Engineer: The target is a DUF1934 domain-containing protein from Eubacteriales.

Target sequence: MEQQVLLTIVSSQRFMSEEAEETKLVTEGIMQLTDERIEISYAETELTGLVGTRTSFCIEKDRVSLKRSGSVESVMTFMPGHEDHSLYDMGFGALMITIRTERIACDIGHNGGTLQVAYGIVIEDETAGFIEYRIDVKVK

Starting binder: MTEEEREKIAVHLLRKYLKEYKKAKKEKKKREKKGKKPDKELNKKIRRLEKAMKKRIRFLFRHGYPGFGPGQ

All structures and binding outcomes here are computed predictions, not measurements.

What does E7A do in the binder's first helix?

Analyst: It is predicted to be neutral. Glu7 rests against the target's Met90, which alanine only grazes, so that contact seems to matter little. The starting design stays.

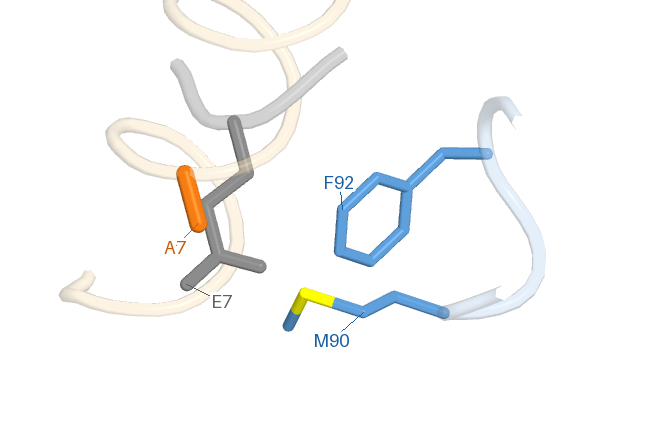
E7A near target Met90 and Phe92, with the old side chain gray, the new one orange and target residues blue. Throughout, dashed lines are the polar contacts of just the one model drawn; some don't hold up in repeat predictions, and the text doesn't count them.

Engineer: And R15K, in the same helix?

Analyst: This mutant scores level with the start and is not kept. Like arginine, lysine hydrogen-bonds to the backbone of target Ala94 and lies against Leu95. One long, positive side chain appears to stand in for the other.

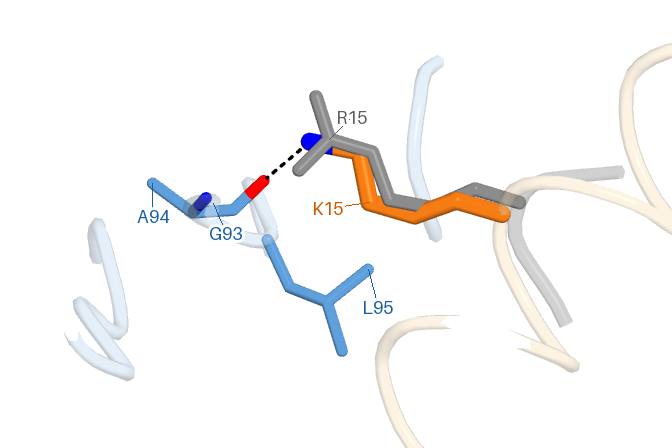
R15K with target Gly93, Ala94 and Leu95.

Engineer: What about R15A?

Analyst: It is predicted to bind better and becomes the best design so far. Alanine gives up the hydrogen bond to target Ala94 but touches Met90 as well as Leu95. The binder shifts, bringing its His12 against target Phe92 and its Lys54 and Ile57 against target Met16, while some other contacts lapse. A small nonpolar residue may suit this hydrophobic patch better than either long, charged one.

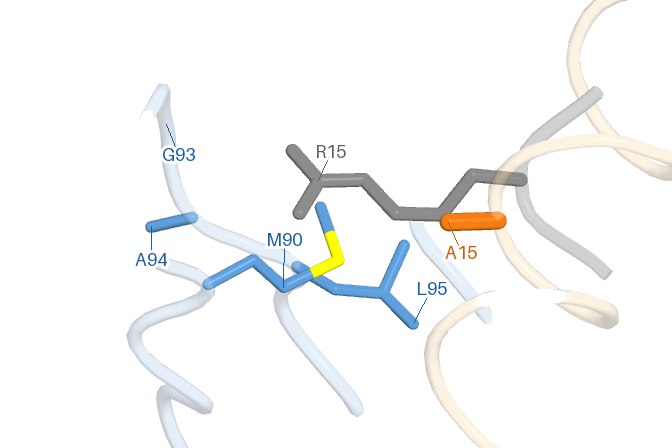
R15A with target Met90, Gly93, Ala94 and Leu95.

Engineer: With Ala15 in place, how does E50H in the second helix fare?

Analyst: Predicted affinity is about the same, so Glu50 stays. Both residues sit against target Met16, and histidine adds a hydrogen bond to its backbone. Binder Lys54 loses contact with that methionine, which may offset the gain.

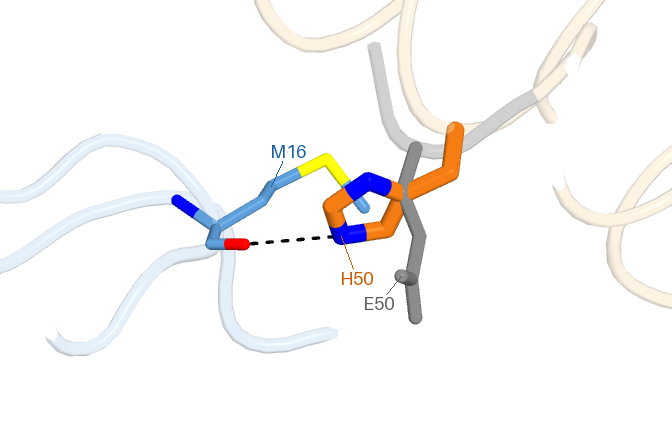
E50H beside target Met16.

Engineer: What happens with R58I, further along that helix?

Analyst: It scores below the best design so far. Arg58 both leans on target Phe15 and forms a salt bridge with Glu21. Isoleucine preserves only the nonpolar contact, and binder Arg62 also loses its bridge to Glu21. The lost charge pairing is the likely cost.

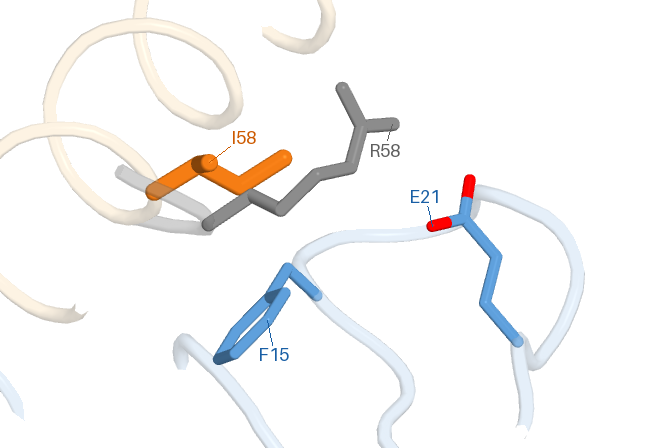
R58I with target Phe15 and Glu21.

Engineer: And K8R, in the first helix?

Analyst: The change is predicted to be neutral and is left out. Lys8 has no lasting contact with the target in this design, and arginine merely brushes target Tyr88, so there seems little to gain or lose.

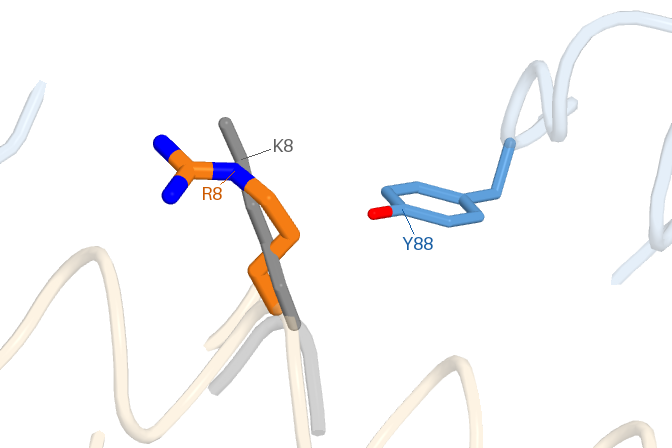
K8R near target Tyr88.

Engineer: What does Y65L do, in the loop after the second helix?

Analyst: It scores about the same as the best design so far. Tyr65 lies against target Tyr88, whereas leucine, with the binder repositioned, meets Gln13, Phe15 and Ile131. Binder Leu14 gains contact with target Leu95, but binder Lys25 loses its salt bridge to Glu126. The trades appear to balance, and Tyr65 stays.

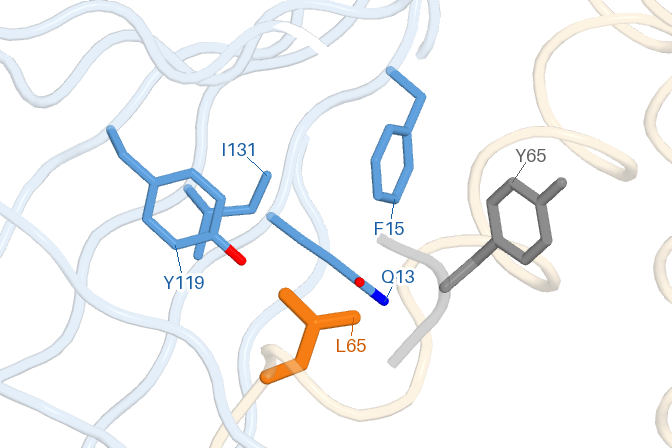
Y65L with target Gln13, Phe15, Tyr119 and Ile131, the old binder laid onto the new pose.

Engineer: How about R62T, in the second helix?

Analyst: Predicted affinity is lower. Arg62 hydrogen-bonds to target Gln13 and pairs with Glu21. The short, uncharged threonine hardly reaches Gln13, and the binder moves. As at position 58, this suggests that a long, positive side chain is useful near Glu21.

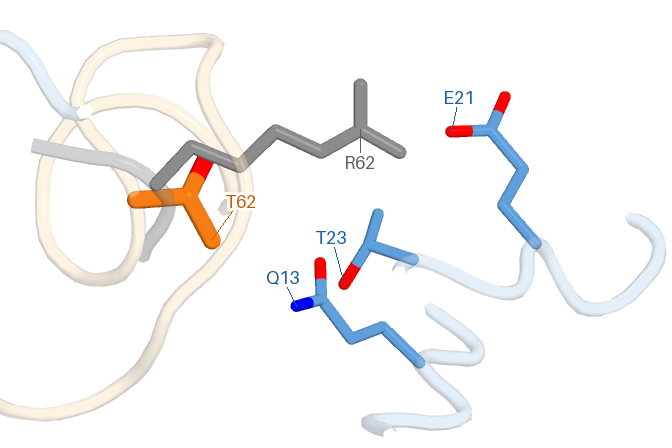
R62T with target Gln13, Glu21 and Thr23.

Engineer: And its neighbor, F61L?

Analyst: This mutant is predicted to bind about as well, and Phe61 stays. The ring contacts target Gln13, Phe15, Ile131 and Tyr133, while leucine finds Ile121 in an altered binding pose. Binder Val11 and Leu14 also gain contact with target Leu95, which may compensate.

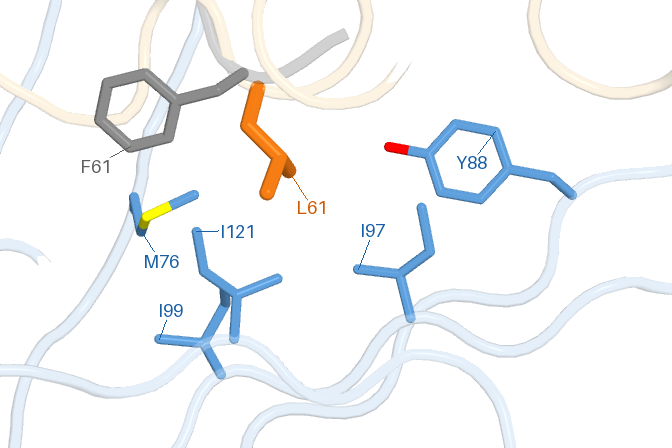
F61L with target Met76, Tyr88, Ile97, Ile99 and Ile121, the old binder laid onto the new pose.

Engineer: What does E7A do now that the binder carries Ala15?

Analyst: Here it is predicted to be beneficial, and it joins R15A in the best design so far. Neither glutamate nor alanine at position 7 stays in contact with the target, so local contacts don't explain the result. Elsewhere, binder Val11 and Leu14 settle on target Leu95, and the Gly67 backbone bonds to target Ser86, though other contacts disappear. The effect is probably indirect, and the earlier neutral result suggests it depends on Ala15.

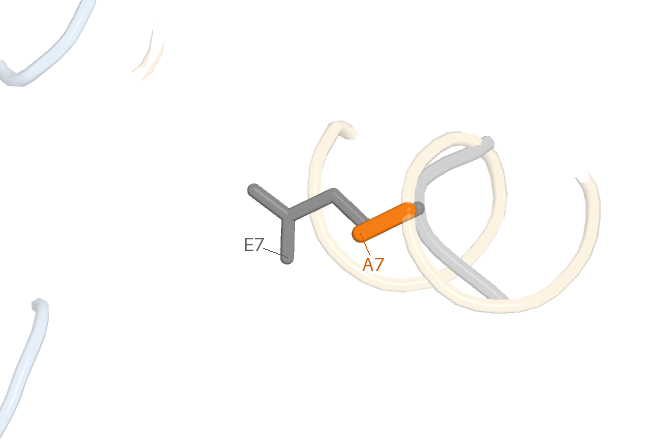
E7A, with no target residue close enough to be drawn.

Engineer: And F61L on top of both alanines?

Analyst: It scores far below the best design so far. Phe61 now touches target Gln13, Phe15 and Ile131, and leucine retains only Phe15. Binder Arg62 loses its salt bridge to Glu21, and the Gly64 backbone trades target Arg68 for Ser74. The Leu95 contacts that may have compensated earlier are already present, so perhaps little offsets the missing ring. A change tolerated in one design can be costly in a close relative.

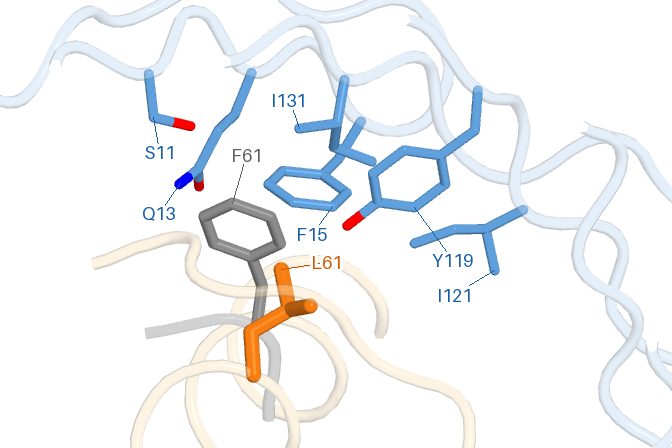
F61L with target Ser11, Gln13, Phe15, Tyr119, Ile121 and Ile131.

Engineer: What about M53T, in the second helix?

Analyst: It is predicted to bind far worse. Both residues touch target Met16, so that contact alone doesn't account for the drop. The losses appear in the first helix, where Leu18 leaves target Glu124 and Glu126, and Lys22 loses its salt bridge to target Asp125. Threonine branches close to the backbone and suits helices poorly, so it may disturb how the helices sit together.

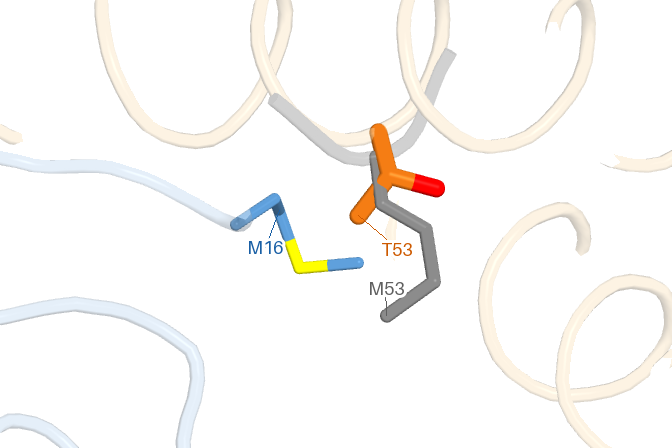
M53T beside target Met16.

Engineer: How does the loop change F68V fare?

Analyst: It is predicted to be deleterious. Phe68 rests on target Tyr88 and Ile97, and its backbone hydrogen-bonds to Tyr119. Valine keeps the backbone bond but loses the side-chain contacts, probably because it is too short to reach that hydrophobic surface.

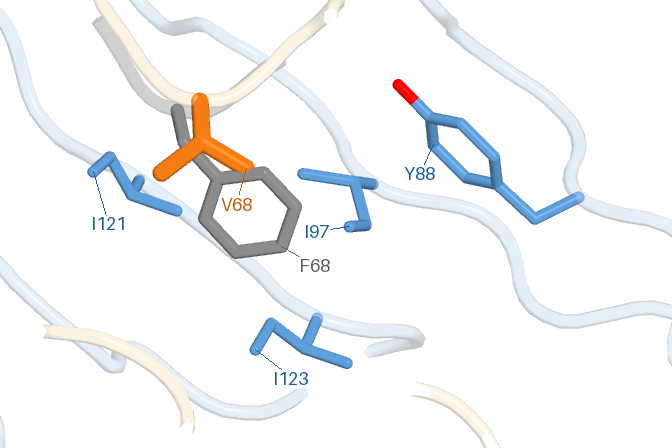
F68V with target Tyr88, Ile97, Ile121 and Ile123.

Engineer: And I57V, in the second helix?

Analyst: Predicted affinity is much lower. Ile57 nestles among target Phe15, Met16 and Ile123, while valine reaches only Phe15. Valine is just one carbon smaller, so the size of the effect suggests that this site needs a close fit as well as nonpolar chemistry.

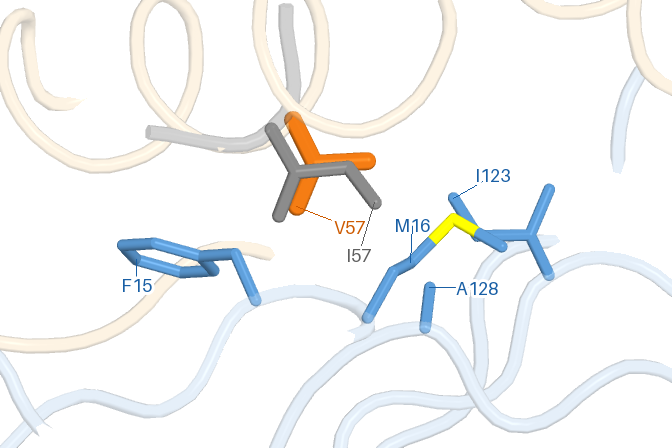
I57V with target Phe15, Met16, Ile123 and Ala128.

Engineer: What does K54A do, a turn earlier in that helix?

Analyst: This mutant scores above the best design so far and takes its place. Lys54 contacts target Phe15 and Met16 and forms a salt bridge with Glu21. Alanine keeps the nonpolar contacts without the bridge. Nearby, binder Glu50 gains a hydrogen bond to target Ser17, Ile57 reaches target Ala128, and Arg58 presses against Glu21. A smaller residue may let the helix seat more closely, while Arg58 and Arg62 still supply the positive charge.

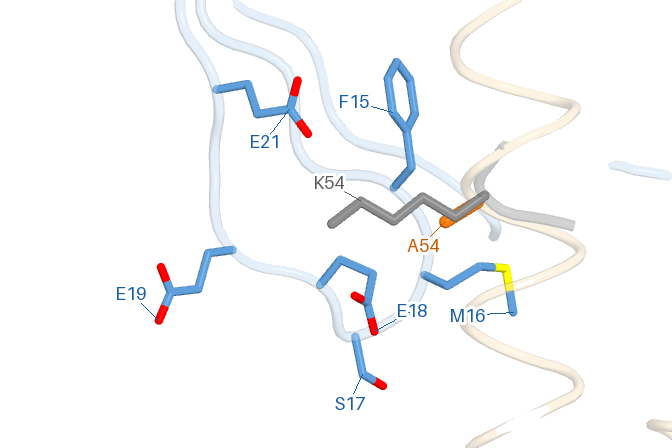
K54A with target Phe15, Met16, Ser17, Glu18, Glu19 and Glu21.

Engineer: With Ala54 carried forward, what about M53Q?

Analyst: It is predicted to bind worse. Glutamine still lies against target Met16, and binder Arg62 even gains a hydrogen bond to Gln13, so the contacts offer no clear cause. Taken with the threonine mutant, it suggests that a polar residue is a poorer partner for Met16 than methionine is.

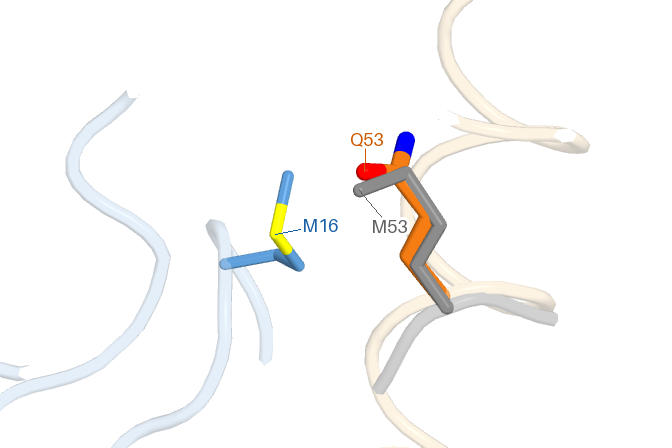
M53Q beside target Met16.

Engineer: And K51R, also in the second helix?

Analyst: Predicted affinity is essentially unchanged, so Lys51 stays. Lysine only skims target Glu18. Arginine makes fuller contact but forms no salt bridge, and the extra contact seems to add little.

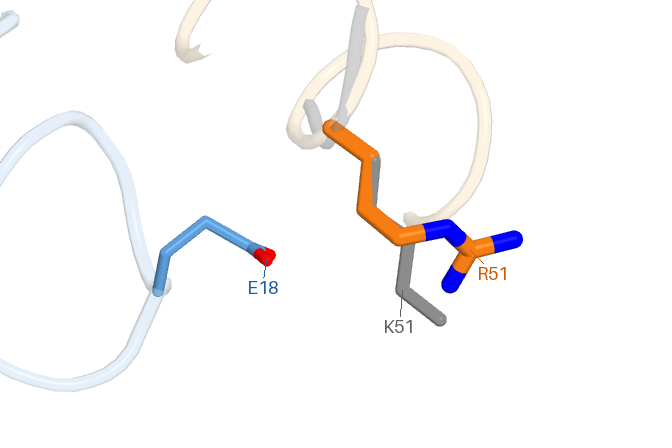
K51R beside target Glu18.

Engineer: What happens with F68Y in the loop?

Analyst: It scores below the best design so far. Phe68 sits against target Tyr88, Ile97 and Ile121. Tyrosine instead touches and hydrogen-bonds to Gln13, its backbone switches from target Tyr119 to Arg68, and the binder shifts. The hydroxyl may be unwelcome on the hydrophobic patch, which valine also failed to hold.

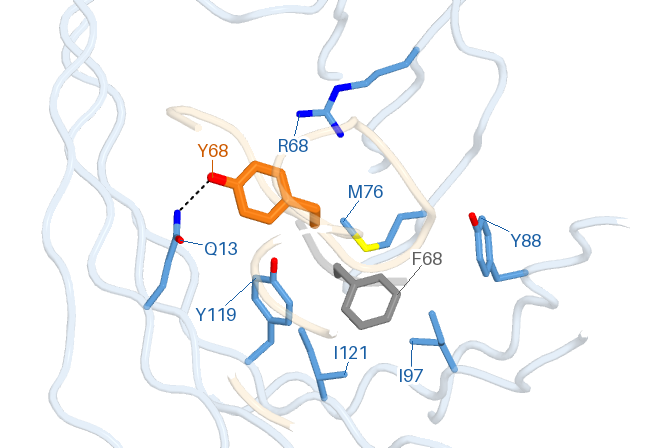
F68Y with target Gln13, Arg68, Met76, Tyr88, Ile97, Tyr119 and Ile121.

Engineer: Which design comes out best overall?

Analyst: The one carrying E7A, R15A and K54A, which is predicted to bind far better than the start.

Final binder: MTEEERAKIAVHLLAKYLKEYKKAKKEKKKREKKGKKPDKELNKKIRRLEKAMAKRIRFLFRHGYPGFGPGQ

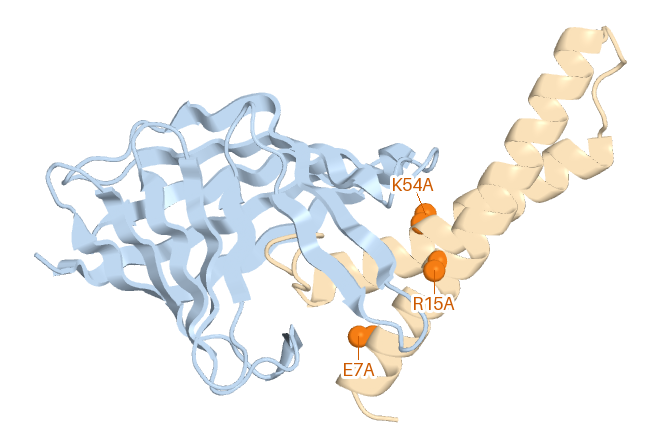
The whole final complex, with the target pale blue, the binder pale orange and the side chains that differ from the start as orange spheres.

Engineer: What does this target want from a binder?

Analyst: The predictions favor a closely fitted nonpolar face on the binder's second helix. That means Met53 against target Met16, Ile57 among target Phe15, Met16 and Ile123, and the Phe61 ring against target Gln13, Phe15 and Ile131. Beside that face, they favor long, positive side chains, Arg58 and Arg62, paired with target Glu21. In the binder's loop, they favor Phe68 on target Tyr88, Ile97 and Ile121.

The first helix covers the surface around target Leu95 and Ile123 with Val11, Leu14 and Leu18, while its Lys22 and Lys25 pair with target Asp125 and Glu126, though no mutant tests these positions. Alanine is preferred at binder positions 15 and 54, even at the price of a hydrogen bond or salt bridge, and at position 7 once Ala15 is present.

The predictions argue against polar residues at binder position 53, smaller ones at 57 or, in the final design's setting, at 61, removing the arginine at 58 or 62, and either shrinking Phe68 or giving it a hydroxyl.